# Mutating a nanobody against the protease Prp

A tryptophan on a helix was the most distinctive residue of this site on Prp, a bacterial ribosomal processing cysteine protease. Beside the helix lay a strand whose backbone was available for hydrogen bonding. All structures and binding effects described here were predicted by computation, and none was measured.

Target sequence: MIRVEITRGRIKVNGHAGAGAKGSDPVCAAVSTLAWTLIYGISEVIGIEVTILREAKGELEAVWKNDNSREELVLVETVCGSLREIAKKNPKRIIMNDECAS

Starting nanobody (VHH): QVQLQESGGGLVQAGGSLRLSCAAAGRTESIFTMGWFRQAPGKEREFVGTMSRSGRLTYYADSVKGRFIISRDNAKNTVYLQMNSLKPEDTAVYYCAATEELRGFEPGDYYWGQGTQVTVSS

The two are predicted to dock like this:
Amino acid sequence: MIRVEITRGRIKVNGHAGAGAKGSDPVCAAVSTLAWTLIYGISEVIGIEVTILREAKGELEAVWKNDNSREELVLVETVCGSLREIAKKNPKRIIMNDECAS
Amino acid sequence: QVQLQESGGGLVQAGGSLRLSCAAAGRTESIFTMGWFRQAPGKEREFVGTMSRSGRLTYYADSVKGRFIISRDNAKNTVYLQMNSLKPEDTAVYYCAATEELRGFEPGDYYWGQGTQVTVSS
Repeated sequence: MIRVEITRGRIKVNGHAGAGAKGSDPVCAAVSTLAWTLIYGISEVIGIEVTILREAKGELEAVWKNDNSREELVLVETVCGSLREIAKKNPKRIIMNDECAS
Repeated sequence: QVQLQESGGGLVQAGGSLRLSCAAAGRTESIFTMGWFRQAPGKEREFVGTMSRSGRLTYYADSVKGRFIISRDNAKNTVYLQMNSLKPEDTAVYYCAATEELRGFEPGDYYWGQGTQVTVSS
């Protein structure tokens, strides 16, 4: 079971393969890729400071200061929407808790 | 290849501060993330903290959060570790680390320096 929490300013993923693990699980790989895409986009593309709070086997948590920019909103909502679609197709594998949509 | 050289280690009283430096040489344009690990006698090398090239993605071990600060000077290909409020348990050999990726997954993903000794007396 993969738990995904995503809001503007925070992402937390539990139950995926962490650093050093090589997933043969397509669902786990897809969630991990989207999570790191978000982190990379926030820090390296948009230019908002990101702090990794936890990165361990099966755990990833990162935070950033939501600057209310359009760029941050677009990226967060894009990743959030993609994660929702994956979760809908894998209801026994993914629990999603998001506050992106009001 | 990339070569890493640490400096700034030494003996300091508990509660004191030290600043470590690590200069990178060689194929430095390929380095994306730099940081620090440490190894106390009889223990495994443990993560201390890392910072991306932009300085905007940071990660610190829980044991050093709020006390240690990583910074970079990309023009000099140098990463720093400001260590404040030092404790005897911070005594270790401190290793500079660098990787070509956003993050390292395994010890083999990093280039390593030779290490610098930090000793914190009570």

Numbering runs sequentially along each chain, without an antibody scheme. At the start, the binder's CDR2 lay along the strand, with R56 and T58 bonded backbone to backbone with target V50, and T58 also with target I52. Binder L57 and Y59 added side-chain contact. On the helix, binder S52 and S54 hydrogen-bonded to target E44, while L102 and R103 of CDR3 touched target Y40 and W36, respectively. A script chose the mutations and applied them to the best design so far, called the template.

Mutant 1. With T33->I, predicted affinity for the target increased. This CDR1 position made no lasting target contact as either threonine or isoleucine, so the contacts did not explain the gain. A more hydrophobic side chain may have helped support the binder's own loops. The mutant became the template.

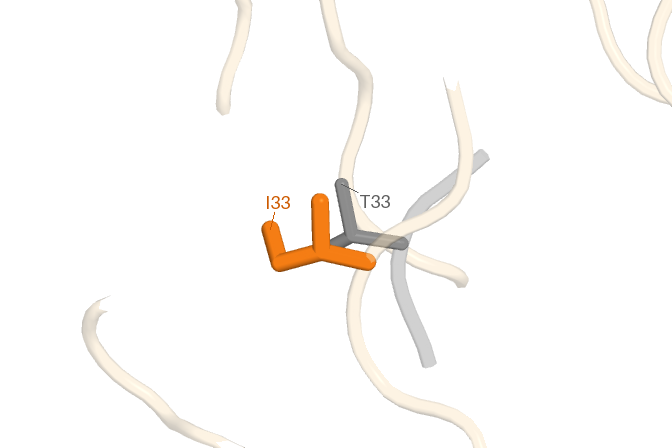
T33->I, with the old side chain gray and the new one orange; target residues are blue in close-ups, but none is near enough to appear here. Each close-up shows one of several predicted models, with close polar atoms joined by dashes; the description keeps to bonds found in a majority of the models.

Mutant 2. Y59->V was predicted to render the binder far less potent at binding than the template. In CDR2, the tyrosine had lain against target I52, R54 and E55 and hydrogen-bonded to the E55 backbone. With valine, the binder could not be placed reliably. A short, branched side chain probably could not cover the stretch of strand that the ring had spanned. Y59 stayed.

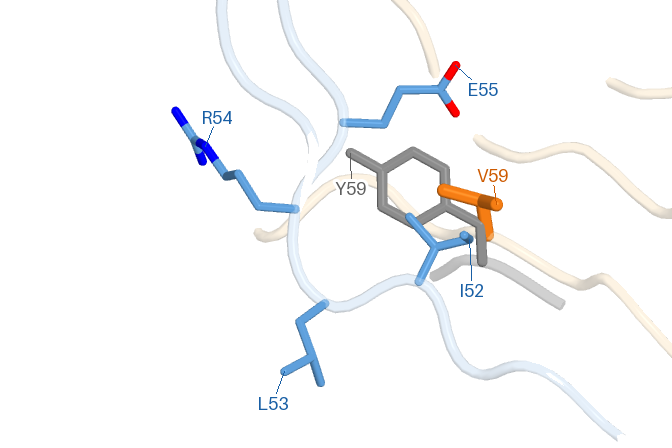
Y59->V beside target I52, L53, R54 and E55.

Mutant 3. When the binder took on S54->Y, Y59->F, R103->M and F105->L, its modelled engagement was severely impaired. No dependable bound structure emerged. In the template, S54 had bonded to target E44, Y59 had covered the strand, R103 had touched target W36, and F105 had touched target W36 and E55. Tyrosine may have been too bulky for the serine's place, but no single mutation could be blamed, and all were dropped.

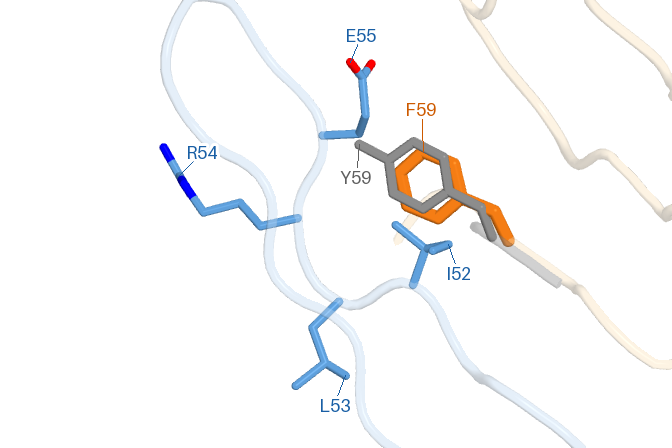
Y59->F with target I52, L53, R54 and E55.

Mutant 4. Here Y59->F alone kept predicted binding about steady. Phenylalanine lacks the tyrosine hydroxyl, and the hydrogen bond to the target E55 backbone disappeared, but the ring still rested on target I52, R54 and E55. This suggested that the ring mattered more than the bond, and that the loss in mutant 3 involved its other mutations. The template kept tyrosine.

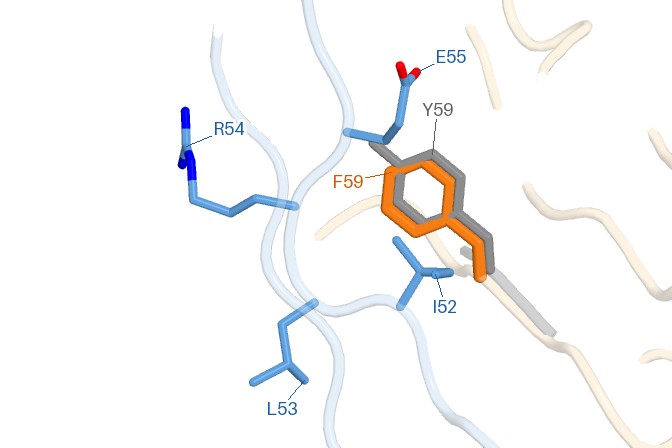
Y59->F next to target I52, L53, R54 and E55.

Mutant 5. In terms of computed binding, T58->A, Y59->R and R103->G together were a large step backward from the template. The complex could not be modelled with confidence. Alanine could in principle have kept T58's backbone bonds to target V50 and I52. The likelier culprits were the arginine, which replaced a ring with a positive charge near target R54, and the glycine, which left no side chain to meet target W36. None was kept.

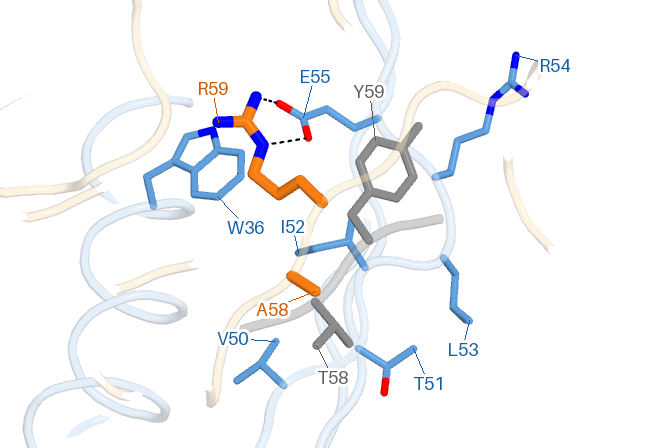
Y59->R and T58->A with target W36 and the strand from V50 to E55.

Mutant 6. The affinity prediction for L102->I with G104->V was an improvement over the template. In CDR3, isoleucine kept leucine's hydrophobic contact with target W36 and Y40. G104 had lacked a stable partner, whereas V104 leaned on target E55 and hydrogen-bonded to it through its own backbone. Binder R56 also gained a bond to the target E44 backbone. Valine may have steadied the loop, although neither mutation was tested alone. Both entered the template.

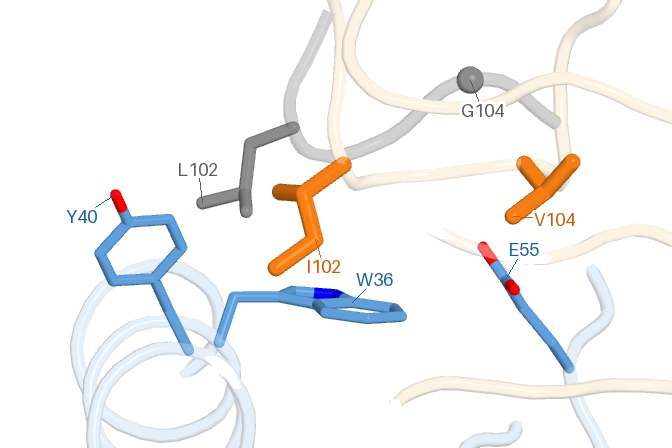
L102->I and G104->V with target W36, Y40 and E55.

Mutant 7. With Y59->W and R103->F, expected affinity decreased sharply. W59 still touched target I52 and E55 but lost the contact with target R54 and the bond to the E55 backbone. F103 met target W36 as arginine had, while binder I102 lost its hold on that residue. Either new ring may have fitted poorly, and the template was unchanged.

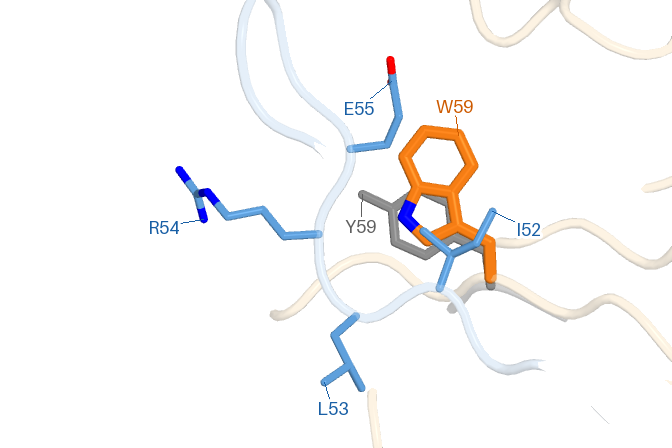
Y59->W alongside target I52, L53, R54 and E55.

Mutant 8. Y59->W with F105->L rendered the binder far less potent at binding in the prediction. W59 again gave up target R54 and the hydrogen bond. In CDR3, L105 kept target W36 and E55, exchanged target A56 for L60, and lost its backbone bond to E55. Binder R56 also lost its bonds to the backbones of target S43 and E44. The shared tryptophan was a suspect in both this mutant and the last, though neither isolated it. Both mutations were discarded.

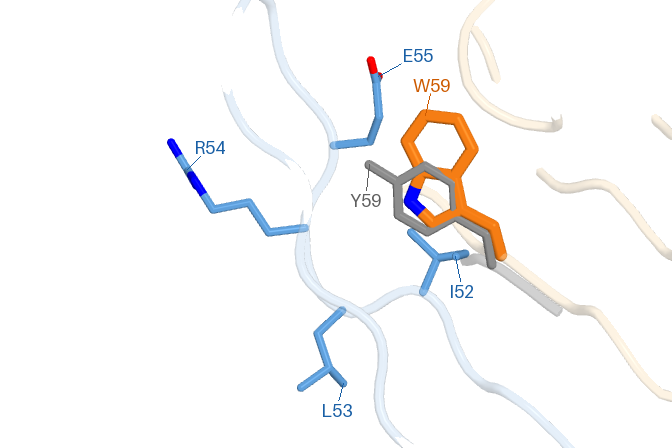
Y59->W near target I52, L53, R54 and E55.

Mutant 9. When CDR2 took on S52->T and R56->N, predicted engagement was greatly impaired. T52 kept the hydrogen bond to target E44 and also pressed against it. N56 retained most of arginine's contacts but lost the bond to the target E44 backbone. Elsewhere, binder D62 gained a salt bridge with target R54, and binder K65 a bond to the target L53 backbone, so the contacts explained the large loss poorly. Perhaps arginine's charge had suited the acidic target E44 and E49, or threonine's methyl group crowded the site. The template stood.

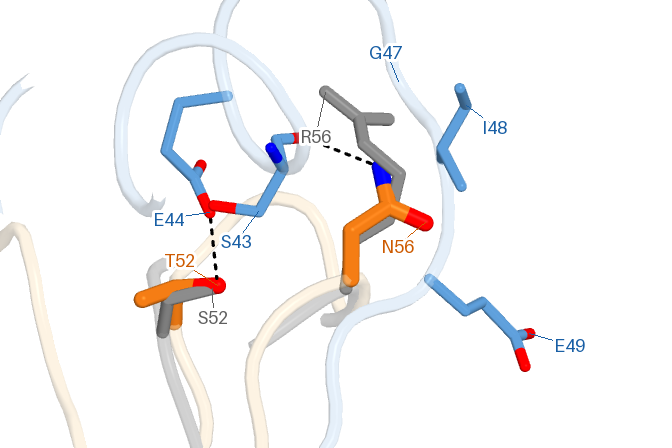
R56->N and S52->T with target S43, E44, G47, I48 and E49.

Mutant 10. Here R53->K, Y59->F, P107->G and Y110->F raised predicted binding. F59 kept its ring on target I52, R54 and E55 without the hydrogen bond, and binder positions 53, 107 and 110 had no persistent target contact before or after. Binder R56 even lost its bonds to the backbones of target S43 and E44. Since Y59->F had been neutral in an earlier template, the gain may have come indirectly from the other mutations. All four were carried forward.

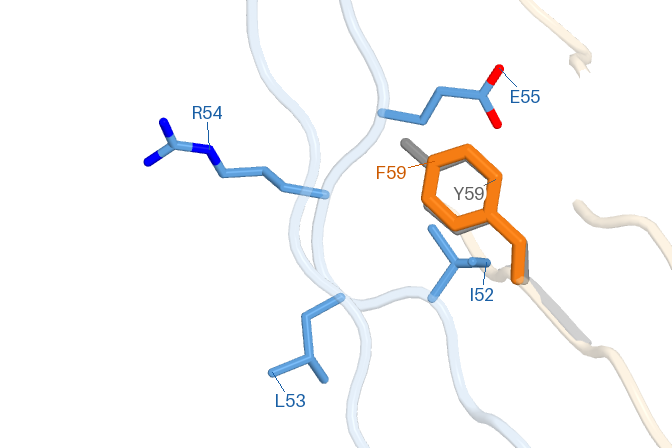
Y59->F shown with target I52, L53, R54 and E55.

Mutant 11. In terms of modelled binding, T99->S, E101->D and E106->G were an improvement over the template. None of these CDR3 positions held a stable target contact in either form, and binder R103 lost a hydrogen bond to target S32, so the contacts offered no explanation. Removing a negative charge from a loop that bound target E55 might have helped, as might a change in loop shape. This became the template.

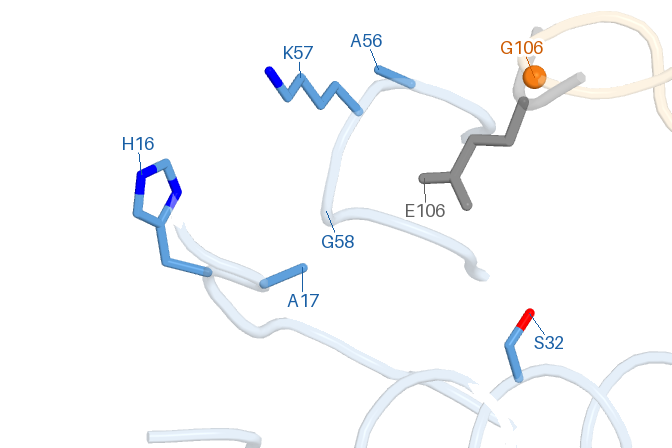
E106->G with target H16, A17, S32, A56, K57 and G58.

Mutant 12. The affinity prediction for V104->H was a decline from the template. Histidine kept the backbone bond to target E55 and added a side-chain hydrogen bond and close contact with it, while binder F105 gained contact with target A56. The cost of stripping water from these polar groups may have outweighed the new interactions. V104 stayed.

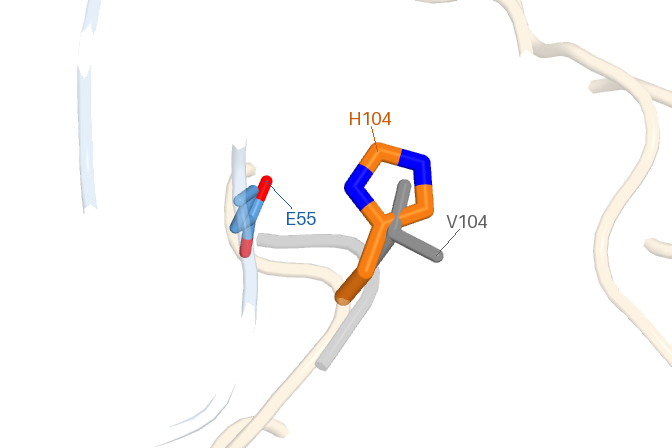
V104->H beside target E55.

Mutant 13. With T58->S, predicted affinity stayed about where it was. Serine made the same backbone bonds to target V50 and I52. Because this pairing used main-chain atoms, threonine's extra methyl group apparently contributed little. The template kept T58.

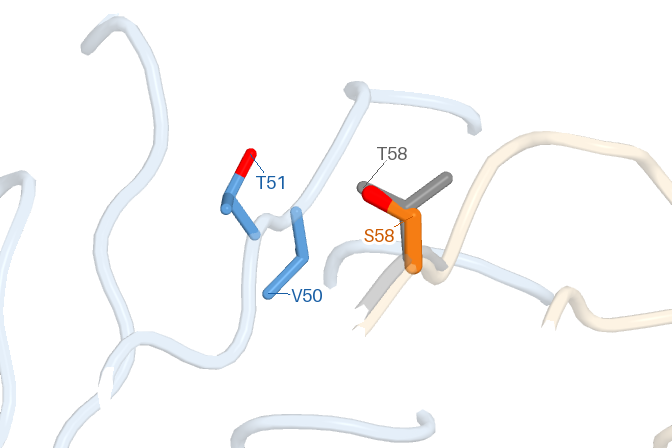
T58->S with target V50 and T51.

Mutant 14. S54->G, F59->V, I102->K and F105->T were expected to leave the binder far less potent at binding than the template. No trustworthy binding arrangement was found. The mutations removed the hydroxyl bonded to target E44, the ring along the strand and the CDR3 ring against target E55, and put a charge where isoleucine had met target W36 and Y40. Given mutant 2, valine at 59 might have been enough to cause the loss. None was retained.

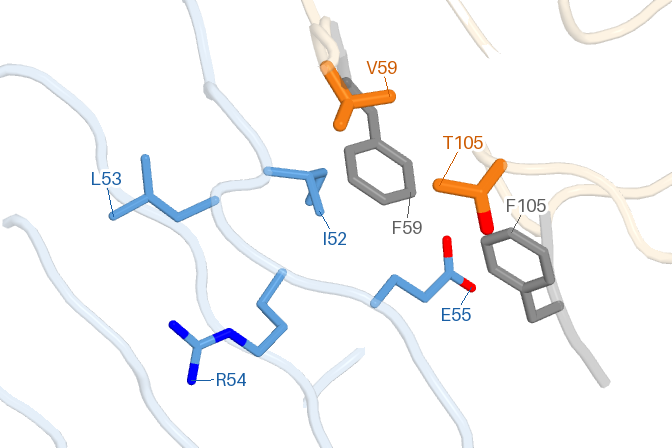
F59->V and F105->T with target I52, L53, R54 and E55.

Mutant 15. When the binder took on S54->T, F59->L and F105->W, its computed engagement was strongly impaired. T54 still bonded to target E44, and W105 kept phenylalanine's interactions with target E55. L59 touched target I52 and E55 but no longer R54. This hinted that hydrophobicity alone was insufficient at 59, although added bulk at the other positions could also have hurt. The template remained.

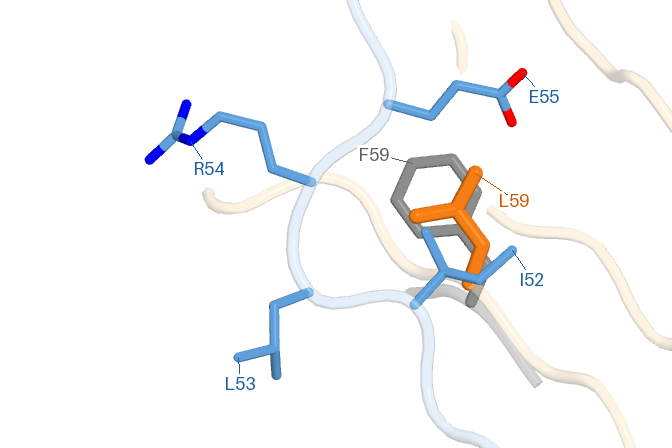
F59->L beside target I52, L53, R54 and E55.

Mutant 16. Here S52->Q, S54->N, T58->I and R103->E lowered predicted binding greatly. The binder's position became too uncertain to assign contacts. Larger amides may not have fitted where the serines had bonded to target E44, and isoleucine could have disturbed the pairing with target V50 and I52. Glutamate also reversed the charge beside target W36. These effects could not be separated, and the mutant was set aside.

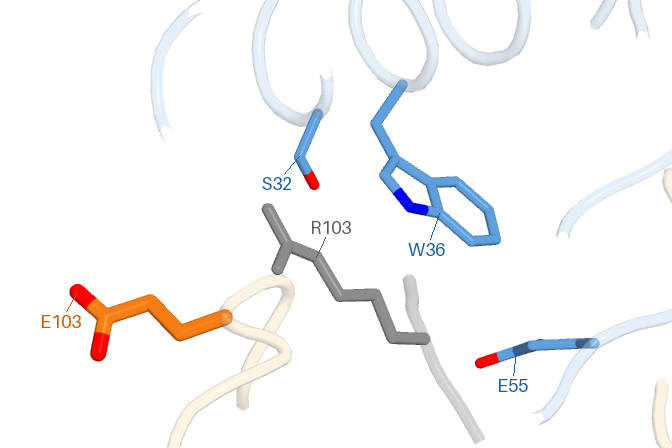
R103->E, laid onto the earlier design's pose, with target S32, W36 and E55.

Mutant 17. In terms of predicted binding, F59->W was a step backward from the template. Tryptophan kept target I52 and E55 but lost R54, as in mutants 7 and 8. Tested alone, it supported the inference that the larger double ring sat less well on the strand. Those earlier losses had been larger, so their accompanying mutations may have added harm, though the template had also changed. F59 stayed.

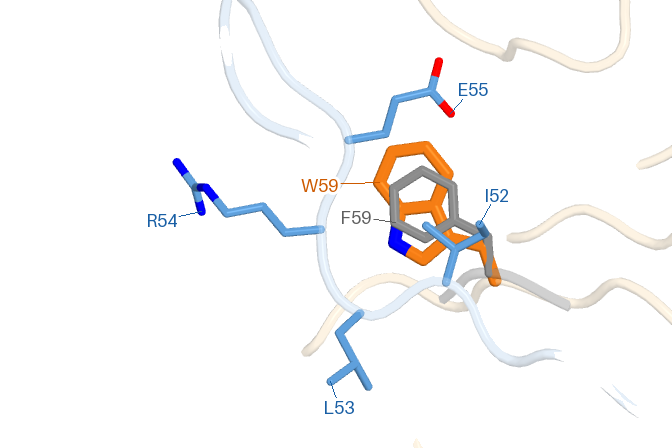
F59->W with target I52, L53, R54 and E55.

The best design overall was mutant 11, which had a confidently modelled interface and was predicted to bind far better than the start. It carried T33->I, R53->K, Y59->F, T99->S, E101->D, L102->I, G104->V, E106->G, P107->G and Y110->F.

Final sequence: QVQLQESGGGLVQAGGSLRLSCAAAGRTESIFIMGWFRQAPGKEREFVGTMSKSGRLTFYADSVKGRFIISRDNAKNTVYLQMNSLKPEDTAVYYCAASEDIRVFGGGDFYWGQGTQVTVSS

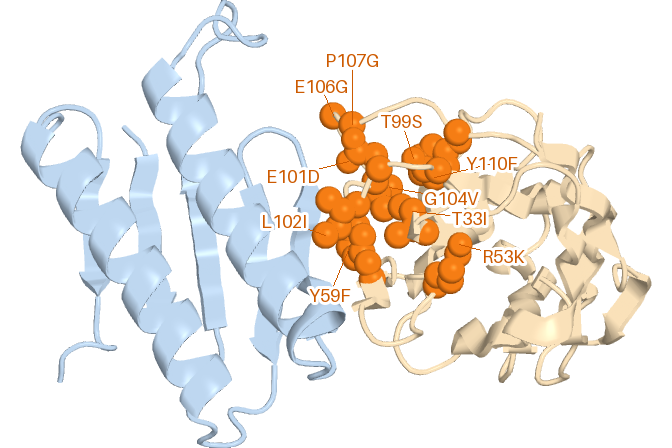
The final complex, with the target pale blue, the binder pale orange and the side chains that differ from the start as orange spheres.

The predictions favored a binder that paired its CDR2 backbone, at 56 and 58, with target V50 and I52; threonine or serine served at 58. The clearest preference was for phenylalanine or tyrosine at binder 59, spanning target I52, R54 and E55. The favored designs also kept small hydroxyl side chains at 52 and 54 for target E44, arginine at 56, and leucine at 57 against target I39, V50 and I52.

In CDR3, they favored a hydrophobic residue at 102 against target W36 and Y40, arginine at 103 beside W36, and valine and phenylalanine at 104 and 105 with their backbones bonded to target E55. Most of these preferences rested on combined mutations, and several gains came without any new contact. The best-supported choices to avoid were valine or tryptophan at binder 59 and histidine at binder 104.